What does a binder meet when it settles on this surface? It meets a patch made from helices and the loops beside them: greasy side chains in the middle, basic residues along one side, and an aromatic ring near the chain's end. The target is a DNA-binding response regulator from the Chryseobacterium group, possibly a single domain of it. The binder is a nanobody, a single antibody domain that reaches out with three loops, CDR1, CDR2 and CDR3.

Target sequence: MKVETFSKNTNQKPINISKREREIIKLYCEGNEVKKIASLLNISEFTVKSHLKNIYKKLGVRNARELSSYFENFS

Starting nanobody: QVQLVESGGGLVQAGGSLRLSCAASGYIDDIISIGWYRQAPGKERELVAGINLFLDRTYYADSVKGRFTISRDNAKNTVYLQMNSLKPEDTAVYYCAASLLNNPRLLYWGQGTQVTVSS

A model of the two together, with the target as the first chain:
């Protein structure tokens, strides 16, 4: 088959990453510390940390290294 | 579910150019990255160029650096591979593949488009 259709596996679950969470993921993977992210998005550090906790839970990752690995496909 | 359709392949003389397109449809907001791969007869499929849509990063294999350029048009949900200064050794079937958010290790492949570079 030249046209690839994706296969669903038995463990597939929907992952819903909000617009704000995508912004935080990108900034965090670019190497910005929580304080800088909070400043850039005009929110508290507590709010950034809360988003990161939710992101970790949603993606099943434990730390910043695993988060970066989740999104880096070619390096 | 995502679907990828390649286009733009064909026959070109050495030194020529081609532009490949990879059009994505379906759950395109979940795409993390799109890569271009190629497979010549009797050889392993190899990554040629890639673009990470979350991190806005690009990758090029050493064999194509300076000759190939990957780009995207978000309005058309399409990723392009501009191939300049083509050589006979670039002859292959070119595939695009996507990595998605819910399982980034699983690639979704297009059908492939033939590129033939004559000497």
């Amino acid at each position: 088959m030249k046209v690839e259709t994706f296969s669903k596996n038995t463990n597939q679950k929907p992952i819903n990453i909000s617009k704000r969470e995508r912004e935080i993921i990108k900034l965090y993977c670019e190497g910005n510390e929580v304080k800088k992210i909070a400043s850039l998005l005009n929110i508290s550090e507590f709010t950034v940390k809360s988003h990161l906790k939710n992101i970790y839970k949603k993606l099943g990752v434990r730390n910043a290294r695993e988060l970066s690995s989740y999104f880096e496909n070619f390096s | 579910q995502v679907q990828l359709v390649e286009s733009g392949g064909g026959l070109v003389q050495a030194g020529g150019s081609l532009r490949l397109s990879c059009a994505a449809s379906g759950y395109i907001d979940d795409i993390i990255s799109i890569g271009w791969y190629r497979q010549a007869p009797g050889k392993e499929r190899e990554l040629v160029a890639g673009i990470n849509l979350f991190l806005d990063r690009t990758y090029y294999a050493d064999s194509v650096k300076g000759r190939f350029t990957i780009s995207r048009d978000n309005a058309k949900n399409t990723v392009y591979l501009q191939m300049n200064s083509l050589k006979p050794e670039d002859t292959a079937v070119y595939y695009c593949a996507a990595s998605l958010l819910n399982n980034p290790r699983l690639l979704y492949w297009g059908q492939g488009t033939q590129v033939t570079v004559s000497s």

Residues are numbered straight along each chain as shown. The structures and the effects on binding described here all come from computer prediction; none has been measured at the bench.

In the starting model, the binder's F54, L55 and L101 gather around the target's F71, with L101 also reaching I15 and I17. Around them lie polar links: binder D56 pairs with target K26, and binder R57 with target E72. Each variant below is built on the current lead, which changes only when a variant is predicted to beat it.

## I34Y/Y59E

Would I34Y/Y59E likely compromise the hold of the binder on the target? In CDR1, I34 only grazes target F74; in CDR2, Y59 rests against that same ring.

Yes, the prediction is a weaker hold, and the start remains the lead. E59 still touches F74, Y34 finds no lasting partner, and the binder shifts. Binder S33 loses its hydrogen bond to target N73, and R57 loses its bond to the backbone of C29. An acid is probably a poorer companion for an aromatic ring than tyrosine, though the two swaps can't be separated.

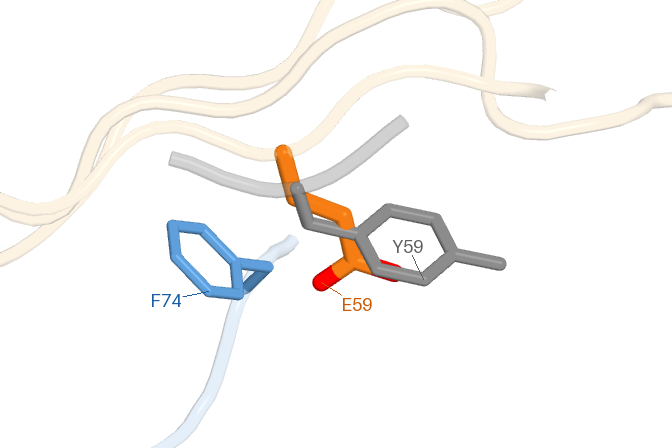
Y59E beside target F74, with the old side chain in gray, the new one in orange and the target in blue. The close-ups each come from a single predicted structure, whose polar contacts are dashed; the discussion ignores those that don't recur across predictions.

## F54V/L101F

I'd be very thankful if you could tell me whether the F54V/L101F variant loses or gains affinity relative to the current lead. F54, in CDR2, lies against target R22 and F71. L101, in CDR3, touches I15, I17 and F71, while its backbone bonds to Y70.

Neither, by prediction: the two rank about the same, and the lead stays. V54 meets I25 and F71. F101 keeps all of the leucine's contacts and adds R22, while binder I32 reaches Y70. Both swaps trade one greasy side chain for another, which may be why the patch accepts them together.

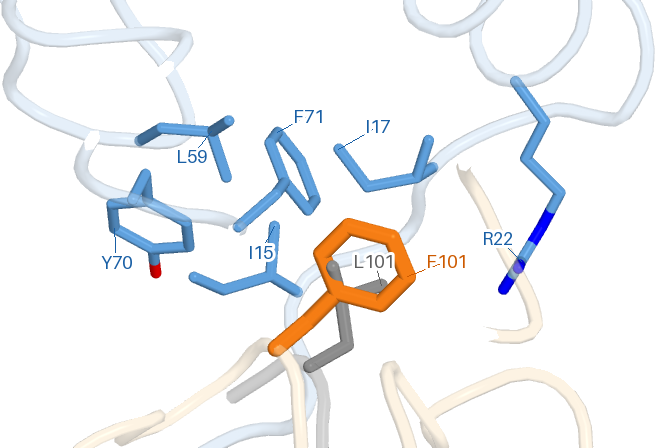
L101F among target residues I15, I17, R22, L59, Y70 and F71.

## R57N/L101K

Explain how R57N/L101K changes binding to the target. R57, in CDR2, forms a salt bridge with target E72 and a hydrogen bond to the backbone of C29. L101 holds its place among I15, I17 and F71.

It is predicted to erode binding badly, so the lead stays. The model can no longer place the binder with confidence, so there are no new contacts to read. Asparagine has no charge to offer E72, and lysine brings one to a greasy site; either could plausibly hurt, and the pair doesn't say which does.

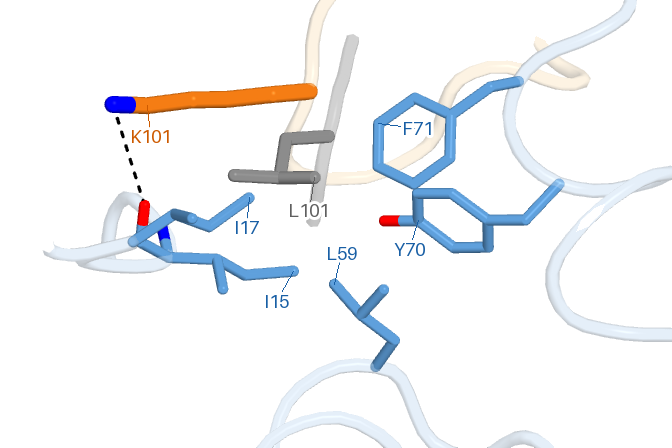
L101K, drawn with target residues I15, I17, L59, Y70 and F71.

## F54E/L106M

Can the F54E/L106M variant out-bind the current lead? F54 covers target R22 and F71, while L106, in CDR3, has no lasting contact with the target.

No, it is predicted to fall short, and the lead stays. E54 gains a salt bridge with R22 and still touches F71; M106 remains without a partner. Perhaps the new charge pair doesn't repay the loss of a large greasy ring, but the swaps came together, so that stays a suspicion.

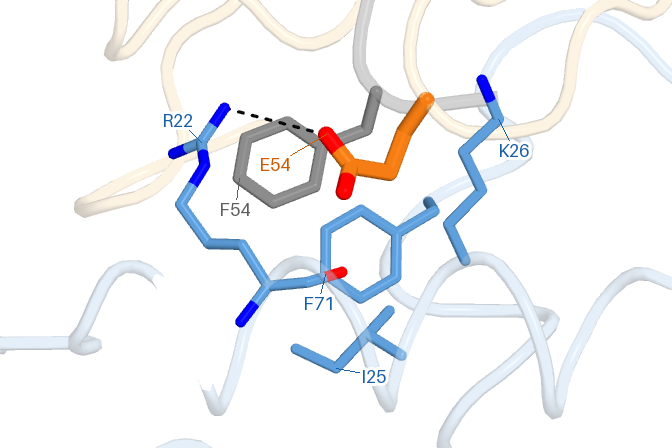
F54E near target residues R22, I25, K26 and F71.

## Y59W

Would Y59W likely compromise the hold of the binder on the target? Here the CDR2 tyrosine resting on target F74 is changed alone.

Unlikely; the predicted hold stays about the same, and so does the lead. W59 keeps F74 and adds a hydrogen bond to its backbone, while binder W109, in the framework, comes to touch target V3. One aromatic has replaced another, which fits the lack of harm. Why the extra contacts bring no predicted gain, the model doesn't show.

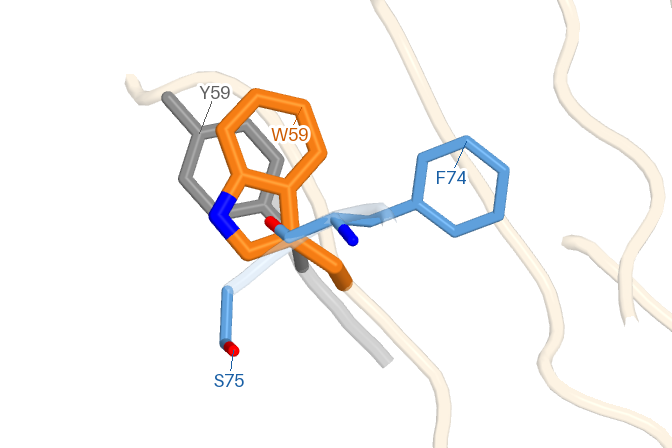
Y59W beside target residues F74 and S75.

## I32F

I'd be very thankful if you could tell me whether the I32F variant loses or gains affinity relative to the current lead. I32 sits in CDR1 and leans on target F71.

It loses affinity, the prediction says, and the lead stays. F32 still leans on F71, but the whole binder shifts. The ring is bulkier than isoleucine, and the site may not take it without that movement.

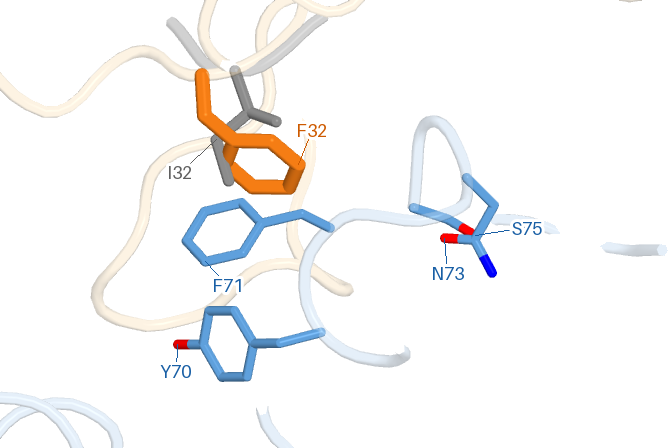
I32F near target residues Y70, F71, N73 and S75.

## D56E/L106Y

Explain how D56E/L106Y changes binding to the target. D56, in CDR2, forms a salt bridge with target K26; L106, in CDR3, has no steady partner.

It is predicted to boost binding, and this variant becomes the current lead. Yet the contacts hardly say why. E56 lies against K26 without a clear salt bridge, Y106 still meets nothing lasting, and binder I32 now reaches Y70 as well. The acid remains beside a base, but the credit can't be divided between the swaps.

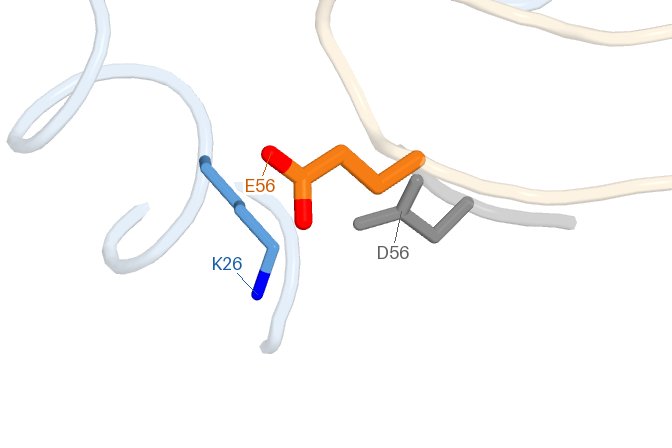
D56E facing target K26.

## F54V

Can the F54V variant out-bind the current lead? This is the CDR2 swap seen earlier, now made alone; F54 again touches target R22 and F71.

No, it ties by prediction, and the lead stays. V54 keeps F71 but gives up R22, and binder I32 loses Y70. Valine is smaller but still greasy, which is probably enough to keep company with F71.

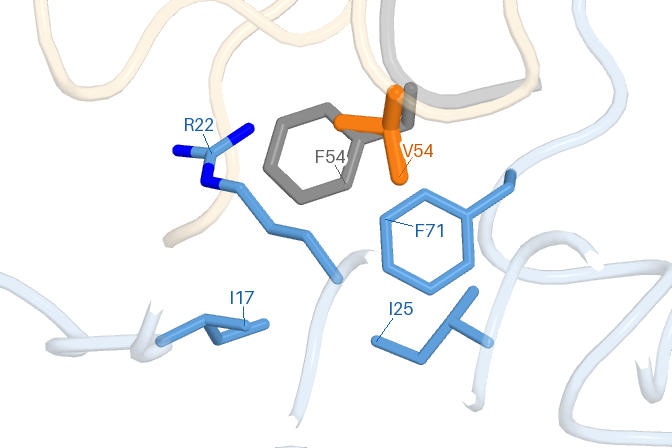
F54V near target residues I17, R22, I25 and F71.

## L55Y

Would L55Y likely compromise the hold of the binder on the target? L55, next door in CDR2, nestles against target C29 and F71.

Yes, and severely, according to the prediction; the lead stays. Y55 actually gathers contacts: it keeps C29 and F71, adds E72, and bonds to the backbone of S68. Its neighbors pay, however. Binder I32 loses Y70, E56 loses K26, and R57 loses its bond to the backbone of C29. A side chain this much larger has likely disturbed the residues around it.

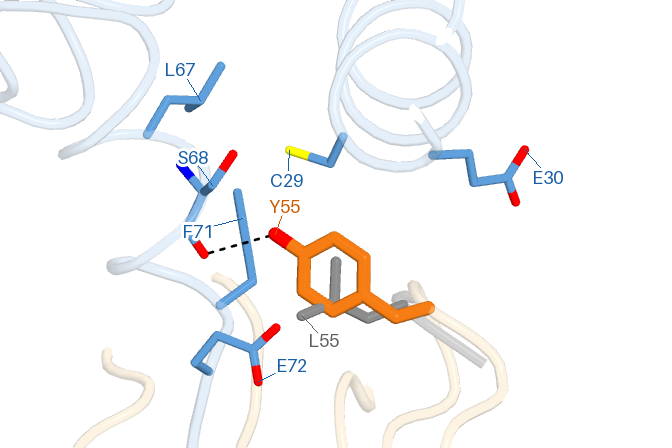
L55Y with target residues C29, E30, L67, S68, F71 and E72, the old binder laid onto the new pose.

## D29N/Y106R

I'd be very thankful if you could tell me whether the D29N/Y106R variant loses or gains affinity relative to the current lead. D29, in CDR1, bonds to target R22 through its backbone; Y106 has no lasting contact.

It gains affinity, by prediction, and takes over as lead. The contacts don't explain it: N29 merely brushes R22, and R106 finds no steady partner. Binder F54 does pick up target I25, but nothing ties that to one swap or the other.

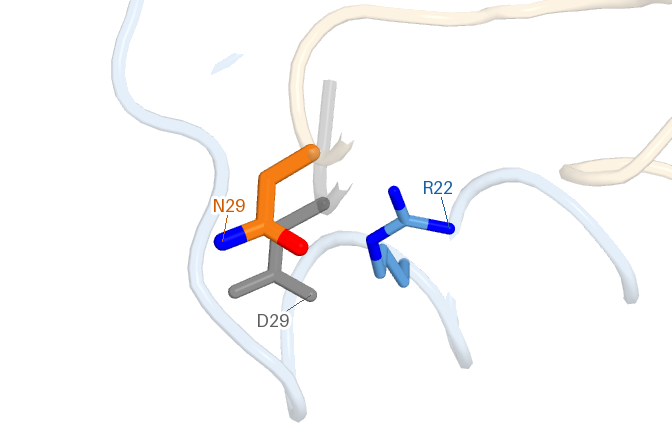
D29N beside target R22.

## F54Q

Explain how F54Q changes binding to the target. By now F54 touches four target residues: I17, R22, I25 and F71.

It is predicted to erode binding badly, and the lead stays. Q54 makes hydrogen bonds to R22 and to its backbone, and still touches R22, I25 and F71. It gives up I17, while binder I32 loses Y70. A polar amide is probably a poor substitute for a greasy ring here, even with new hydrogen bonds.

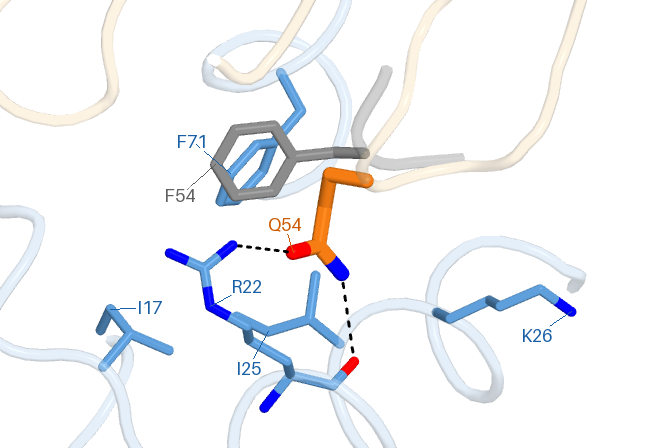
F54Q among target residues I17, R22, I25, K26 and F71.

## G50F/P104A

Can the G50F/P104A variant out-bind the current lead? G50, in CDR2, just reaches target F74; P104, in CDR3, rests on Y70.

No, it is predicted to fall short, and the lead stays. F50 presses on F74, joined by binder Y37 and L107, but Y59 loses that ring and the binder shifts. A104 keeps Y70, and its backbone bonds to N73. Adding a large ring where there was no side chain may crowd this corner, though P104A could share the blame.

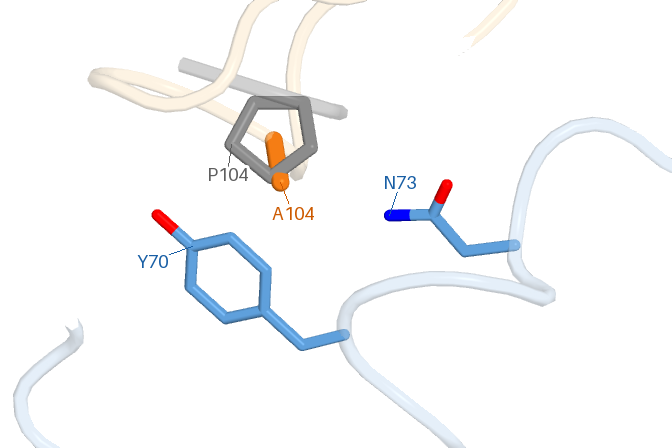
P104A near target residues Y70 and N73.

## G50Y/L101N

Would G50Y/L101N likely compromise the hold of the binder on the target? G50 grazes target F74, and L101 fills its usual place by I15, I17 and F71, its backbone bonded to Y70.

Yes, severely, by prediction, and the lead stays. Y50 and binder Y37 now touch F74, while Y59 loses it. Binder L47 reaches S75, and E56 forms a salt bridge with K26. N101 keeps I15 and the backbone bond to Y70, and adds a bond to the backbone of I15, but leaves I17 and F71. Losing greasy contact there probably matters, though G50Y clouds the verdict.

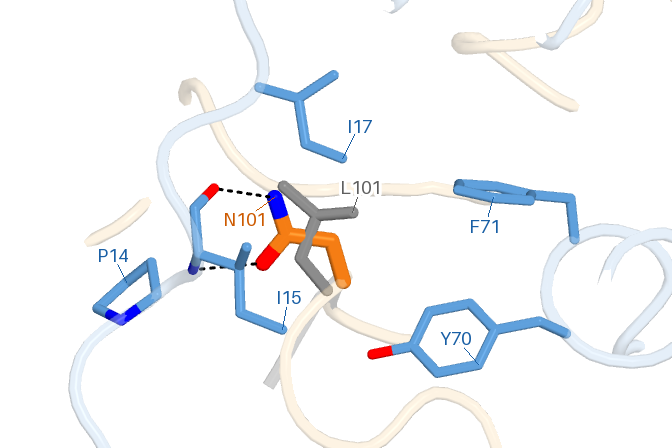
L101N among target residues P14, I15, I17, Y70 and F71.

## Y27R/P104Y

I'd be very thankful if you could tell me whether the Y27R/P104Y variant loses or gains affinity relative to the current lead. Y27, in CDR1, has no steady partner at this stage; P104 rests on target Y70.

It loses a great deal of affinity, the prediction says, and the lead stays. The contacts don't reveal why: R27 gains target P14, and Y104 still touches Y70.

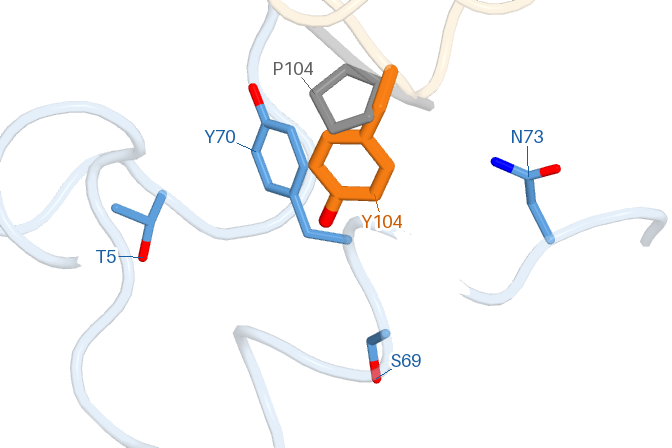
P104Y near target residues T5, S69, Y70 and N73.

## N102Q

Explain how N102Q changes binding to the target. N102, in CDR3, lies against target I15.

It is predicted to boost binding, and the variant becomes the current lead. Q102 keeps I15 and adds a hydrogen bond to the backbone of K13. Binder D30 also bonds to the backbone of I15, while S99 gives up its bond to N73. The same amide on a longer side chain can plausibly reach farther along this loop.

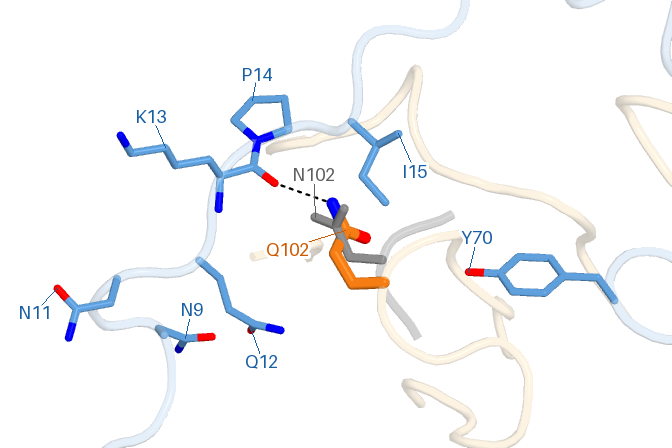
N102Q among target residues N9, N11, Q12, K13, P14, I15 and Y70.

## S33D/I51M

Can the S33D/I51M variant out-bind the current lead? S33, in CDR1, bonds to target N73 and touches F74; I51, in CDR2, only skims F74.

Yes, by prediction it can, and it becomes the lead. D33 keeps F74 without the bond to N73, and M51 has no lasting contact. Elsewhere, binder L55 gains E72, Y59 gains S75 and S99 gains F74, while L47 loses F74. Neither swap's own contacts explain the gain, which may come from these small rearrangements.

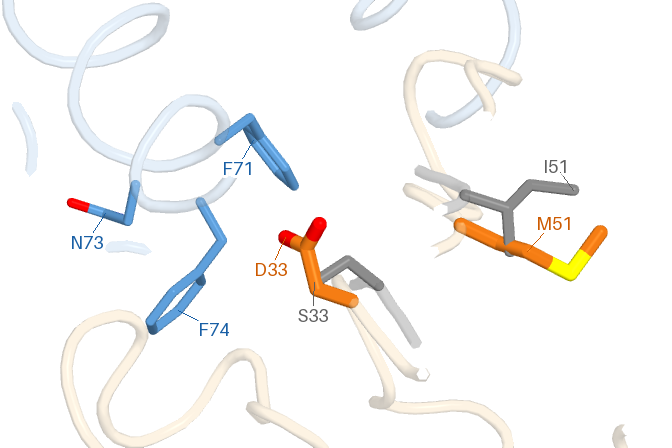
S33D and I51M near target residues F71, N73 and F74.

## N52Q/L101M

Would N52Q/L101M likely compromise the hold of the binder on the target? N52, in CDR2, bonds to the backbone of target F71; L101 touches I15 and F71, its backbone bonded to Y70.

Yes, severely, by prediction, and the lead stays. The model settles on no trustworthy placement, so no contacts can explain the fall. Both swaps keep the general character of the side chain, which suggests that size or shape matters in at least one of these places.

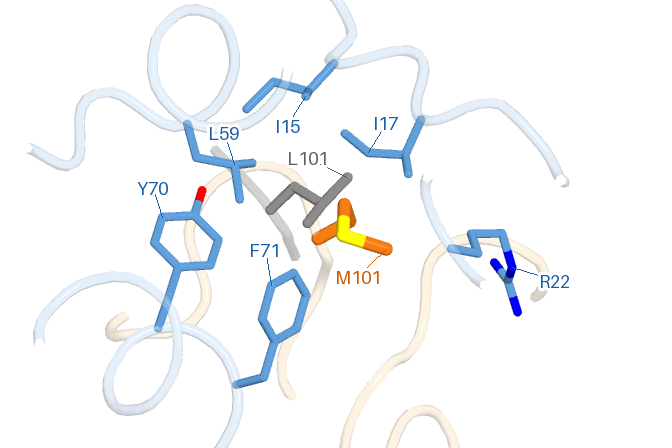
L101M, drawn with target residues I15, I17, R22, L59, Y70 and F71.

## Y27G/R105G

I'd be very thankful if you could tell me whether the Y27G/R105G variant loses or gains affinity relative to the current lead. Y27 now touches target Q12, K13 and P14 and bonds to the backbone of Q12. R105, in CDR3, brushes N73 and F74.

It loses affinity, by prediction, and the lead stays. G27 touches nothing lasting, and G105 only brushes N73. Binder N29 loses its backbone bond to R22, and D30 loses both P14 and its bond to the backbone of I15. In exchange, D33 bonds to the backbone of N73, and Y37 and L47 reach F74. Glycine has no side chain to replace what Y27 offered, a likely part of the loss.

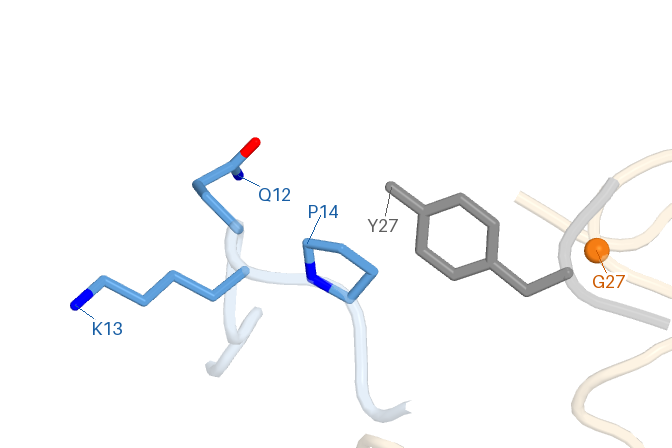
Y27G near target residues Q12, K13 and P14.

## Q102I

Explain how Q102I changes binding to the target. Q102 touches target Q12 and I15 and bonds to the backbone of K13.

It is predicted to erode binding badly, and the lead stays. I102 touches Q12, K13 and I15, but the binder shifts. Binder Y27 loses its bond to the backbone of Q12 and its contacts with K13 and P14, while D33 bonds to the backbone of N73, and Y37 and L47 gain F74. Isoleucine's side chain can't make the hydrogen bond that glutamine made, which probably contributes.

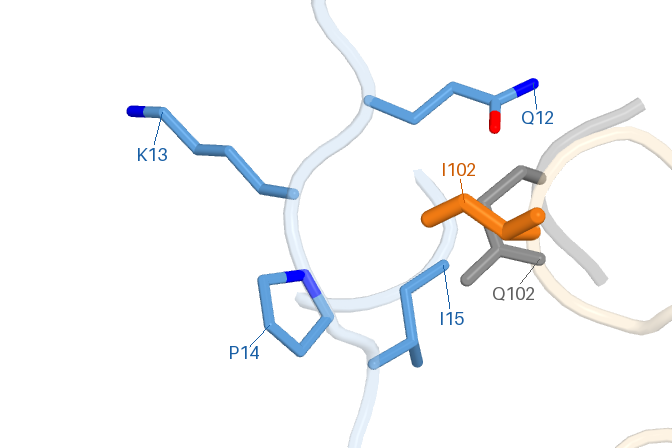
Q102I among target residues Q12, K13, P14 and I15.

## Where the design ends up

Which design finishes on top? It is the S33D/I51M variant, which also carries D29N, D56E, N102Q and, at position 106, arginine. It is predicted to bind far better than the start, with a confidently modelled interface.

Final nanobody: QVQLVESGGGLVQAGGSLRLSCAASGYINDIIDIGWYRQAPGKERELVAGMNLFLERTYYADSVKGRFTISRDNAKNTVYLQMNSLKPEDTAVYYCAASLLQNPRRLYWGQGTQVTVSS

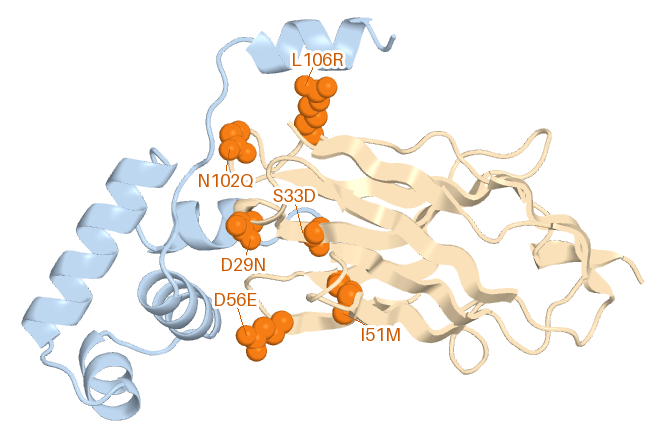
The whole final complex, target in pale blue and binder in pale orange, with the side chains that differ from the start as orange spheres.

## What this target wants from a binder

So what should a binder bring here? Above all, the predictions favor greasy side chains around target F71. At 54, phenylalanine and valine rank alike, while glutamine alone is far worse and glutamate, in a pair, is worse. At 55 and 32, leucine and isoleucine are favored over the larger aromatics tried. At 101, leucine is the safe choice: phenylalanine was tolerated alongside F54V, but lysine, asparagine and methionine all sat in variants that fell far, each with a second swap.

Facing the loop at target Q12 to I15, position 102 favors a side chain that is long and polar: glutamine beats both asparagine and isoleucine. Tyrosine at 27 looks worth keeping, though its replacements were never tested alone.

Near target F74, an aromatic at 59 serves well, tyrosine or tryptophan alike, and the predictions lean against filling position 50 with a ring. An acid at 56 suits target K26, and R57 suits E72. N52, with its bond to the backbone of F71, and P104, beside Y70, are also best left alone, on evidence that is again paired.

What remains open? The gains that came with changes at 29, 33, 51, 56 and 106 arrived in pairs and are poorly explained by contacts, so they are better copied as a set than read as rules. And a new hydrogen bond or salt bridge is no promise of improvement: at 54 and 55, such bonds came with predicted losses.